How does a nanobody grip a surface where greasy side chains lie among acids, amides and exposed backbone? It must cover the nonpolar patches while giving partners to the polar groups it takes away from water. The target here is a PTS EIIA type-2 domain-containing protein from Enterococcus.

Target sequence: MAQAKIISIGEMVATTTENILILFGKKATSVLKDYAVIQEFINEEAKIVPGMELKFGDQVYHVEKVGNAVEHNMHELSHVNISFNPIDEDKMISSMIYVKPYVFPKLSEGMMITYEE

Starting nanobody: EVQLVESGGGLVKPGGSLRLSCAASGFTFSIYVMAWFRQAPGKEREFVSAIGWVGSAIYADSVKGRFTISRDNAKNSLYLQMNSLRAEDTAVYYCAATTNLASLQKGDKDFDYWGQGTLVTVSS

Folding the sequences together gives this model.
Amino acid sequence: MAQAKIISIGEMVATTTENILILFGKKATSVLKDYAVIQEFINEEAKIVPGMELKFGDQVYHVEKVGNAVEHNMHELSHVNISFNPIDEDKMISSMIYVKPYVFPKLSEGMMITYEE
Amino acid sequence: EVQLVESGGGLVKPGGSLRLSCAASGFTFSIYVMAWFRQAPGKEREFVSAIGWVGSAIYADSVKGRFTISRDNAKNSLYLQMNSLRAEDTAVYYCAATTNLASLQKGDKDFDYWGQGTLVTVSS
């Protein structure tokens, strides 16, 4: 089980209408920080697999599909894009994970993100 | 086979406006993050703006409020509306494409595809 703390929430995160969340580590450039939620892992790095439970505080999600760039991005940058939309399998994006339910989470600084194996 | 072709560059006076276009072909446009970069003479290429798969836009601080990025997936086209232009906006502007937003973090050399560029000159 990997856990990360939300360090900051970019000003533009609340204005997206696409139900897509961008998570990045603390080394994100200033360009990306406005559009991303910055996470800092307090223990081990997350490995994200289909069927895995993902929690934002007490808000529970399940991973449906994982893009093939996600493992590398998480390892190097603590980065993943999360779609809260139905999957179009013909149009999967390599840096994206796809989760259920299709509801954008409520987010706050200091909230814990839990990657449950 | 993959092509990104920029157009719309030119000479404009300070305070003026230009609209850049990038026509894309040879790949599935709708699943790419599209971006504009620019390179002034003697400087490193720098990020200007990006737009995600579904229209979320990101801007460098230096262009926020003056530039607007947009895309038309039906026409496989990317646009940059540049208003209130300044001398420091003088550069060759490049269209770029990637499926991986982490490429913005790693630098411009990790983008999958690049155009040839279009020159914007802001001068009185």

All structures and effects on binding below are computed from a prediction of the interface, not measured. Numbering runs sequentially along each chain, not by an antibody scheme. Each trial mutates the current lead, the best nanobody so far.

Problem: Does predicted binding go up, go down or stay flat with p.Ser56Arg in CDR2 and p.Asn100Asp in CDR3?

Solution: Up, sharply, making this the current lead. Ser56 only grazes the target, whereas the longer Arg56 hydrogen-bonds to target Thr15 and the Met12 backbone and rests against Glu18. Binder position 100 bonds to target Asn73 both before and after. Arginine's reach plausibly helps, but this trial cannot divide the credit.

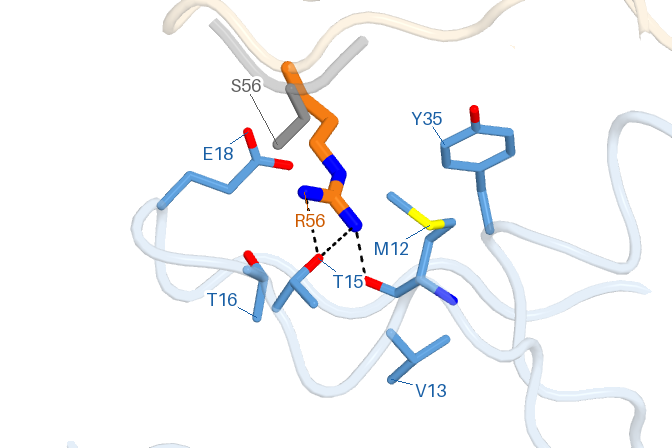
The p.Ser56Arg site, with the old side chain gray, the new one orange, and target residues including Met12, Thr15 and Glu18 blue. These views use one predicted model apiece and draw its polar contacts as dashes; the text counts only contacts that most of the models share.

Problem: Relative to the current lead, is the CDR2 variant p.Trp53Gln predicted to bind more tightly or more loosely?

Solution: More tightly, and the mutation is carried forward. Trp53 lies against target Asn81, Ile93 and Met96, while Gln53 keeps only Ile93. Neighbouring binder Val54 gains contact with target Ile20, so the smaller side chain may let the loop settle better despite touching less.

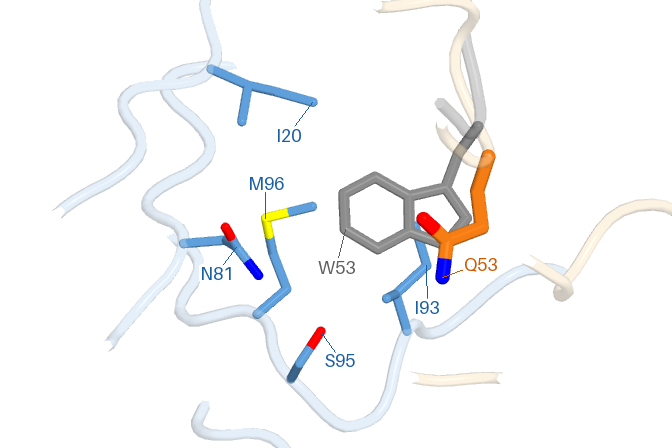
The p.Trp53Gln site with target Ile20, Asn81, Ile93 and Met96.

Problem: Do p.Thr99Ser and p.Lys106Glu, both in CDR3, improve recognition of the target?

Solution: No; predicted recognition is about the same, and neither is kept. Binder position 99 skims target Ser94 either way. Lys106 leans on target Leu77, while Glu106 finds no lasting partner. That contact appears dispensable, unless the two mutations offset each other.

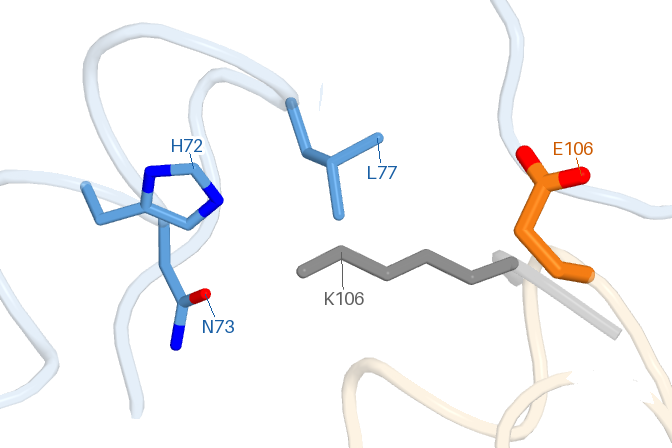
The p.Lys106Glu site with target His72, Asn73 and Leu77.

Problem: Up, down or flat: how do p.Val54Thr in CDR2 and p.Gln105Tyr in CDR3 affect binding?

Solution: Far down in the prediction, so the current lead stands. Thr54 trades valine's packing against target Glu18 for a hydrogen bond. Tyr105 still touches target Phe24, Ala28 and Leu77 but lacks glutamine's bonds to the backbone of target Lys27 and Thr29. Either the added polarity at 54 or the bulky ring at 105 could be responsible.

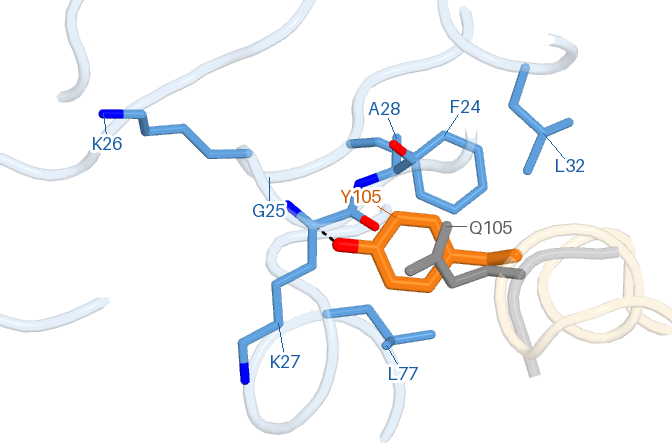
The p.Gln105Tyr site with target Phe24, Lys27, Ala28 and Leu77.

Problem: Does p.Tyr59Gly in CDR2 make a tighter or a looser binder?

Solution: Much looser, as modelled, and it is dropped. The binder's backbone hydrogen bond to target Tyr35 survives, though its distant Gln105 loses contact with target Phe24 and Leu77. Local contacts do not explain the loss; perhaps tyrosine supports a nanobody conformation that flexible glycine cannot hold.

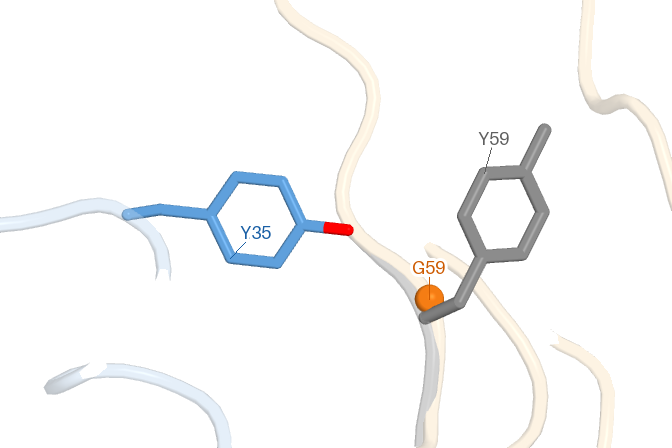
The p.Tyr59Gly site with target Tyr35.

Problem: Does the CDR3 reversion p.Asp100Asn improve recognition?

Solution: No, predicted recognition worsens, and Asp100 stays. Both side chains hydrogen-bond to target Asn73, so the contacts do not distinguish them. Their similar shapes suggest that charge makes the difference. This isolates one mutation from the first trial and shows that aspartate contributes in the current lead.

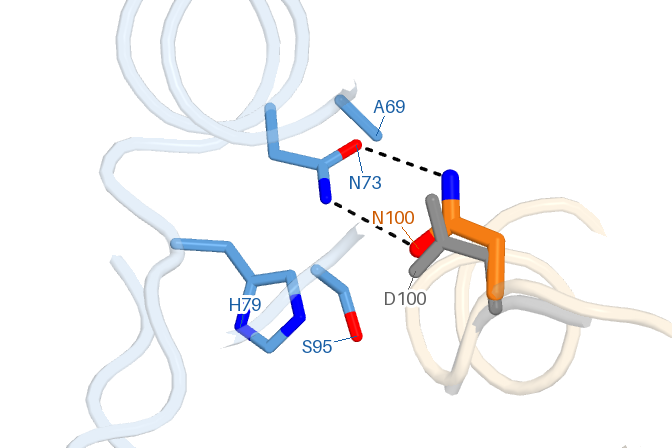
The p.Asp100Asn site with target Ala69, Asn73, His79 and Ser95.

Problem: Is binding up, down or flat with p.Gln105Ile in CDR3?

Solution: Flat, by prediction, and the current lead keeps glutamine. Ile105 gives up both bonds to the target backbone but nestles among target Phe24, Lys27, Ala28, Leu32 and Leu77. Broader nonpolar contact may repay the lost bonds. Meanwhile, binder Asp100 switches from target Asn73 to His79 and Asn81.

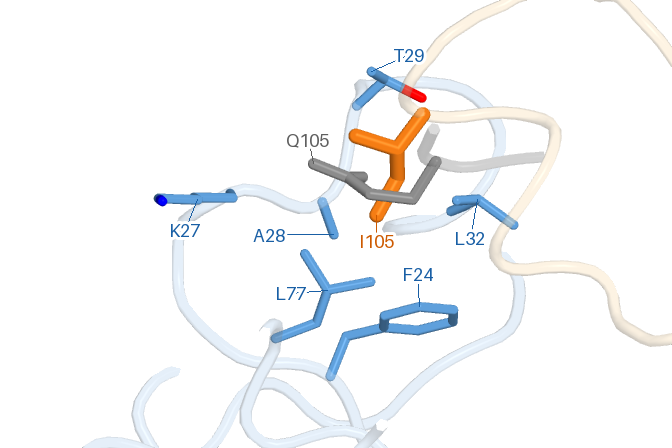
The p.Gln105Ile site with target Phe24, Ala28, Leu32 and Leu77.

Problem: With p.Tyr59Trp in CDR2 and p.Leu101Ile in CDR3, is binding tighter or looser?

Solution: Looser, as computed, and both are discarded. Trp59 retains the backbone bond to target Tyr35. Binder position 101 exchanges target Ile22 for Leu32, and binder Gln105 loses target Leu77. The larger ring or the altered branching may fit less well, but neither is tested alone.

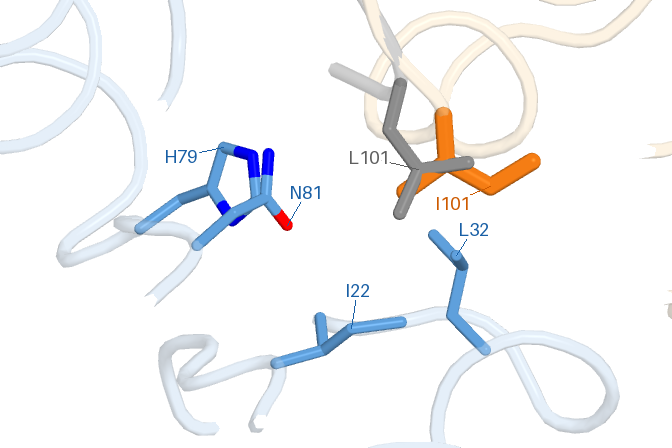
The p.Leu101Ile site with target Ile22, Leu32, His79 and Asn81.

Problem: Does p.Ile58Val in CDR2 confer better recognition?

Solution: No, predicted recognition worsens greatly, so Ile58 remains. Valine is one carbon smaller and still meets target Tyr35. Farther away, binder Leu101 loses target Ile22, binder Gln105 loses target Phe24, and binder Asp100 changes partners. A snug fit at 58 may matter, but these contacts do not readily explain so large a penalty.

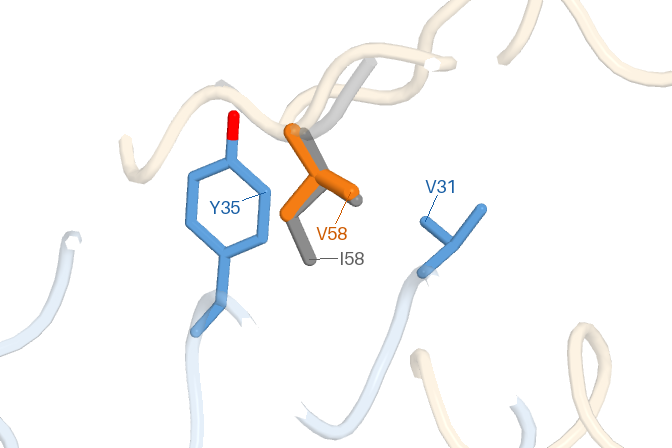
The p.Ile58Val site with target Val31 and Tyr35.

Problem: Up, down or flat: what does p.Asp100His in CDR3 do to binding?

Solution: Predicted binding goes steeply down, and the mutation is set aside. His100 loses the hydrogen bond to target Asn73 and merely brushes target Ala69, Ser94 and Ser95. Since asparagine keeps that bond and costs less, the position seems to suit a compact hydrogen-bonding group, preferably an acid.

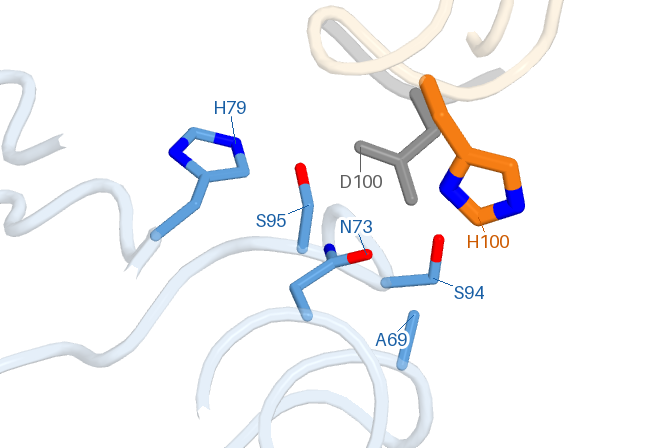
The p.Asp100His site with target Ala69, Asn73, Ser94 and Ser95.

Problem: Is the CDR3 variant p.Gln105Glu a tighter or a looser binder than the current lead?

Solution: Far looser in the prediction, so it is not kept. Glu105 hydrogen-bonds to target Thr29 but loses the bond to the target's Lys27 backbone and the contact with its Leu77. Placing a charge against target Phe24 and Leu32 probably carries a cost in shedding water, one that neutral glutamine and isoleucine largely avoid.

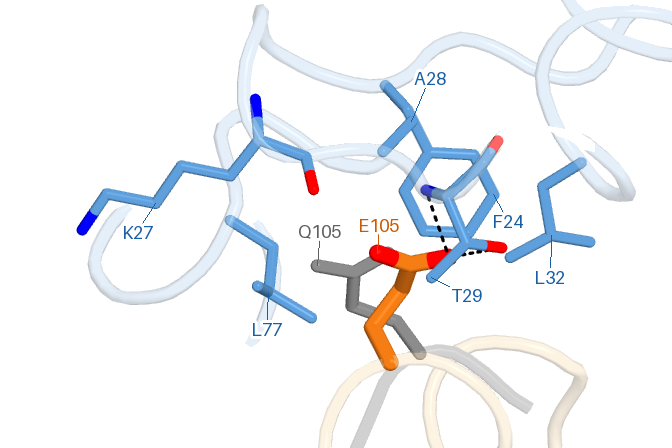
The p.Gln105Glu site with target Phe24, Lys27, Thr29 and Leu32.

Problem: Does recognition improve with p.Val54Lys in CDR2?

Solution: No, it is predicted to be much worse, and valine stays. Val54 sits against target Glu18 and Ile20. The lysine variant cannot be placed reliably on the target, so its contacts are unknown. A long, charged side chain may fit poorly here, even with an acid nearby.

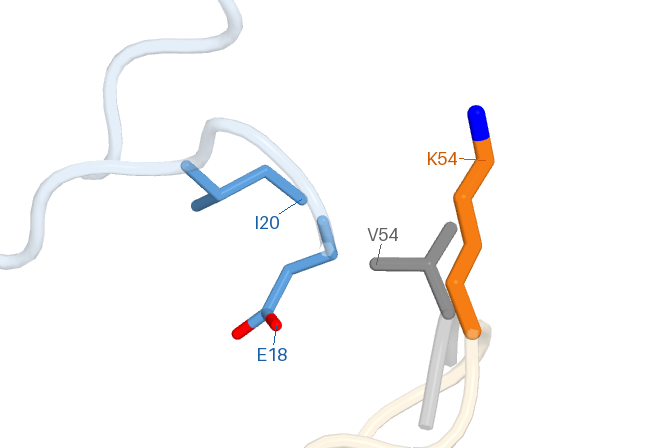
The p.Val54Lys variant laid onto the current lead's pose, with target Glu18 and Ile20.

Problem: Does p.Arg56Lys in CDR2 send binding up, send it down or leave it flat?

Solution: Down, as modelled, so Arg56 is retained. Lysine preserves the salt bridge to target Glu18 and reaches target Ile22, but loses target Thr16 and the bond to the Met12 backbone. Positive charge alone seems insufficient; arginine's broad tip can donate hydrogen bonds to several partners at once.

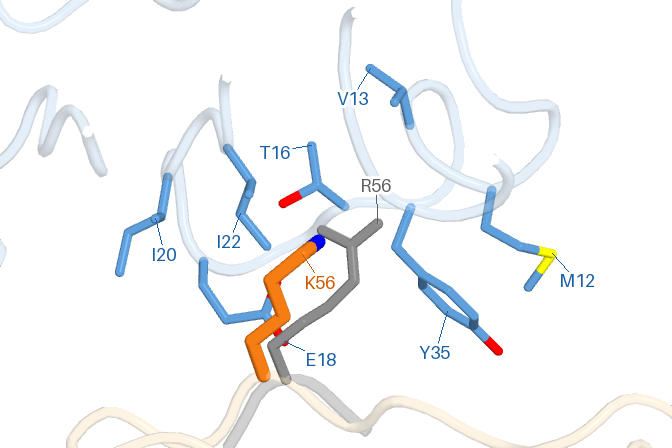
The p.Arg56Lys site with target Met12, Thr16, Glu18 and Ile22.

Problem: Does p.Thr99Glu in CDR3 give a tighter or a looser binder?

Solution: Tighter, by prediction, and this becomes the current lead. Thr99 makes only glancing contact with target Ser94 and Ser95, and Glu99 just grazes Ser94. No new bond explains the gain, which might reflect longer-range electrostatics or loop shape.

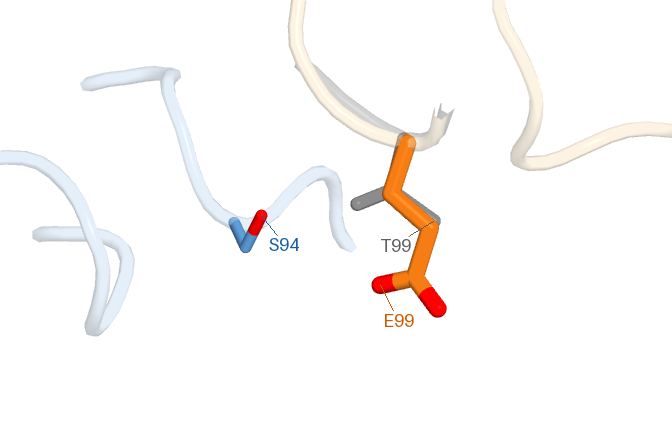
The p.Thr99Glu site with target Ser94.

Problem: Does p.Ala102Ile in CDR3 improve recognition of the target?

Solution: No; predicted recognition is essentially unchanged, and alanine stays. Ala102 hardly reaches the target, whereas Ile102 presses against its Phe24, Asn73, Glu76, Leu77 and His79. However, binder Leu101 and Gln105 lose target Ile22 and Phe24 respectively, and binder Asp100 changes partners. The new contacts may simply displace old ones.

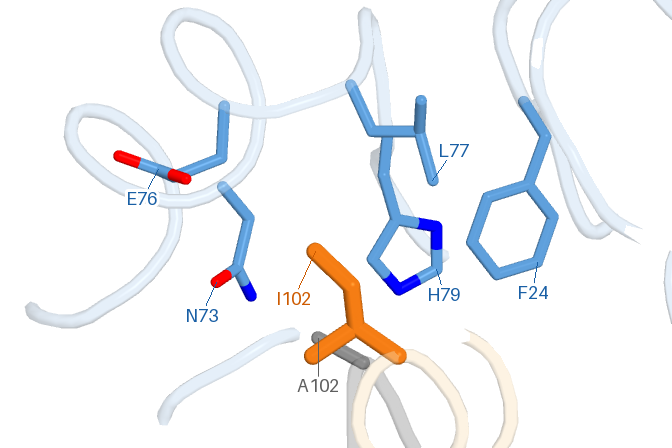
The p.Ala102Ile site with target Phe24, Asn73, Glu76, Leu77 and His79.

The best design overall carries p.Trp53Gln, p.Ser56Arg, p.Thr99Glu and p.Asn100Asp. It is predicted to bind far better than the start, with a confidently modelled interface.

Final nanobody: EVQLVESGGGLVKPGGSLRLSCAASGFTFSIYVMAWFRQAPGKEREFVSAIGQVGRAIYADSVKGRFTISRDNAKNSLYLQMNSLRAEDTAVYYCAATEDLASLQKGDKDFDYWGQGTLVTVSS

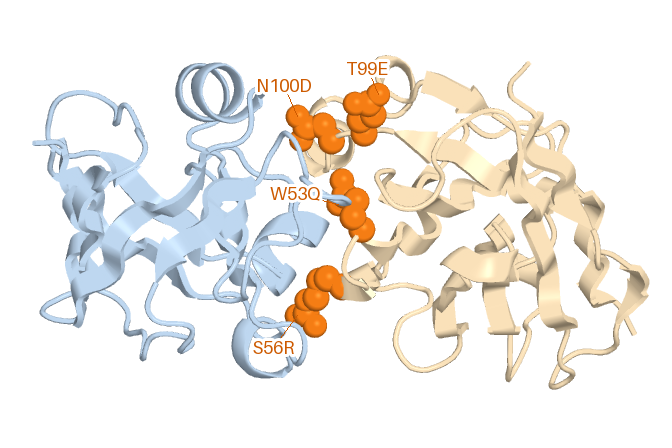
The whole final complex, with the target pale blue, the binder pale orange, and side chains that differ from the start as orange spheres.

What, then, does this target want from a binder? In CDR2, the predictions favor Arg56, which pairs with target Glu18 while bonding to Thr15 and the Met12 backbone. Around it, they favor glutamine over tryptophan at 53, valine at 54 against target Ile20, and isoleucine at 58 and tyrosine at 59 beside target Tyr35.

In CDR3, they favor glutamate at 99, aspartate at 100 facing target Asn73, and a neutral, medium-sized glutamine or isoleucine at 105 beside target Phe24. Binder Leu101 and Leu104 cover target Ile22 and Leu32.

The predictions argue against lysine at binder positions 54 or 56, trimming 58 or 59, asparagine or histidine at 100, and an acid at 105. Extra bulk at 102 brings no predicted benefit, so matching the local chemistry appears to matter more than adding contacts.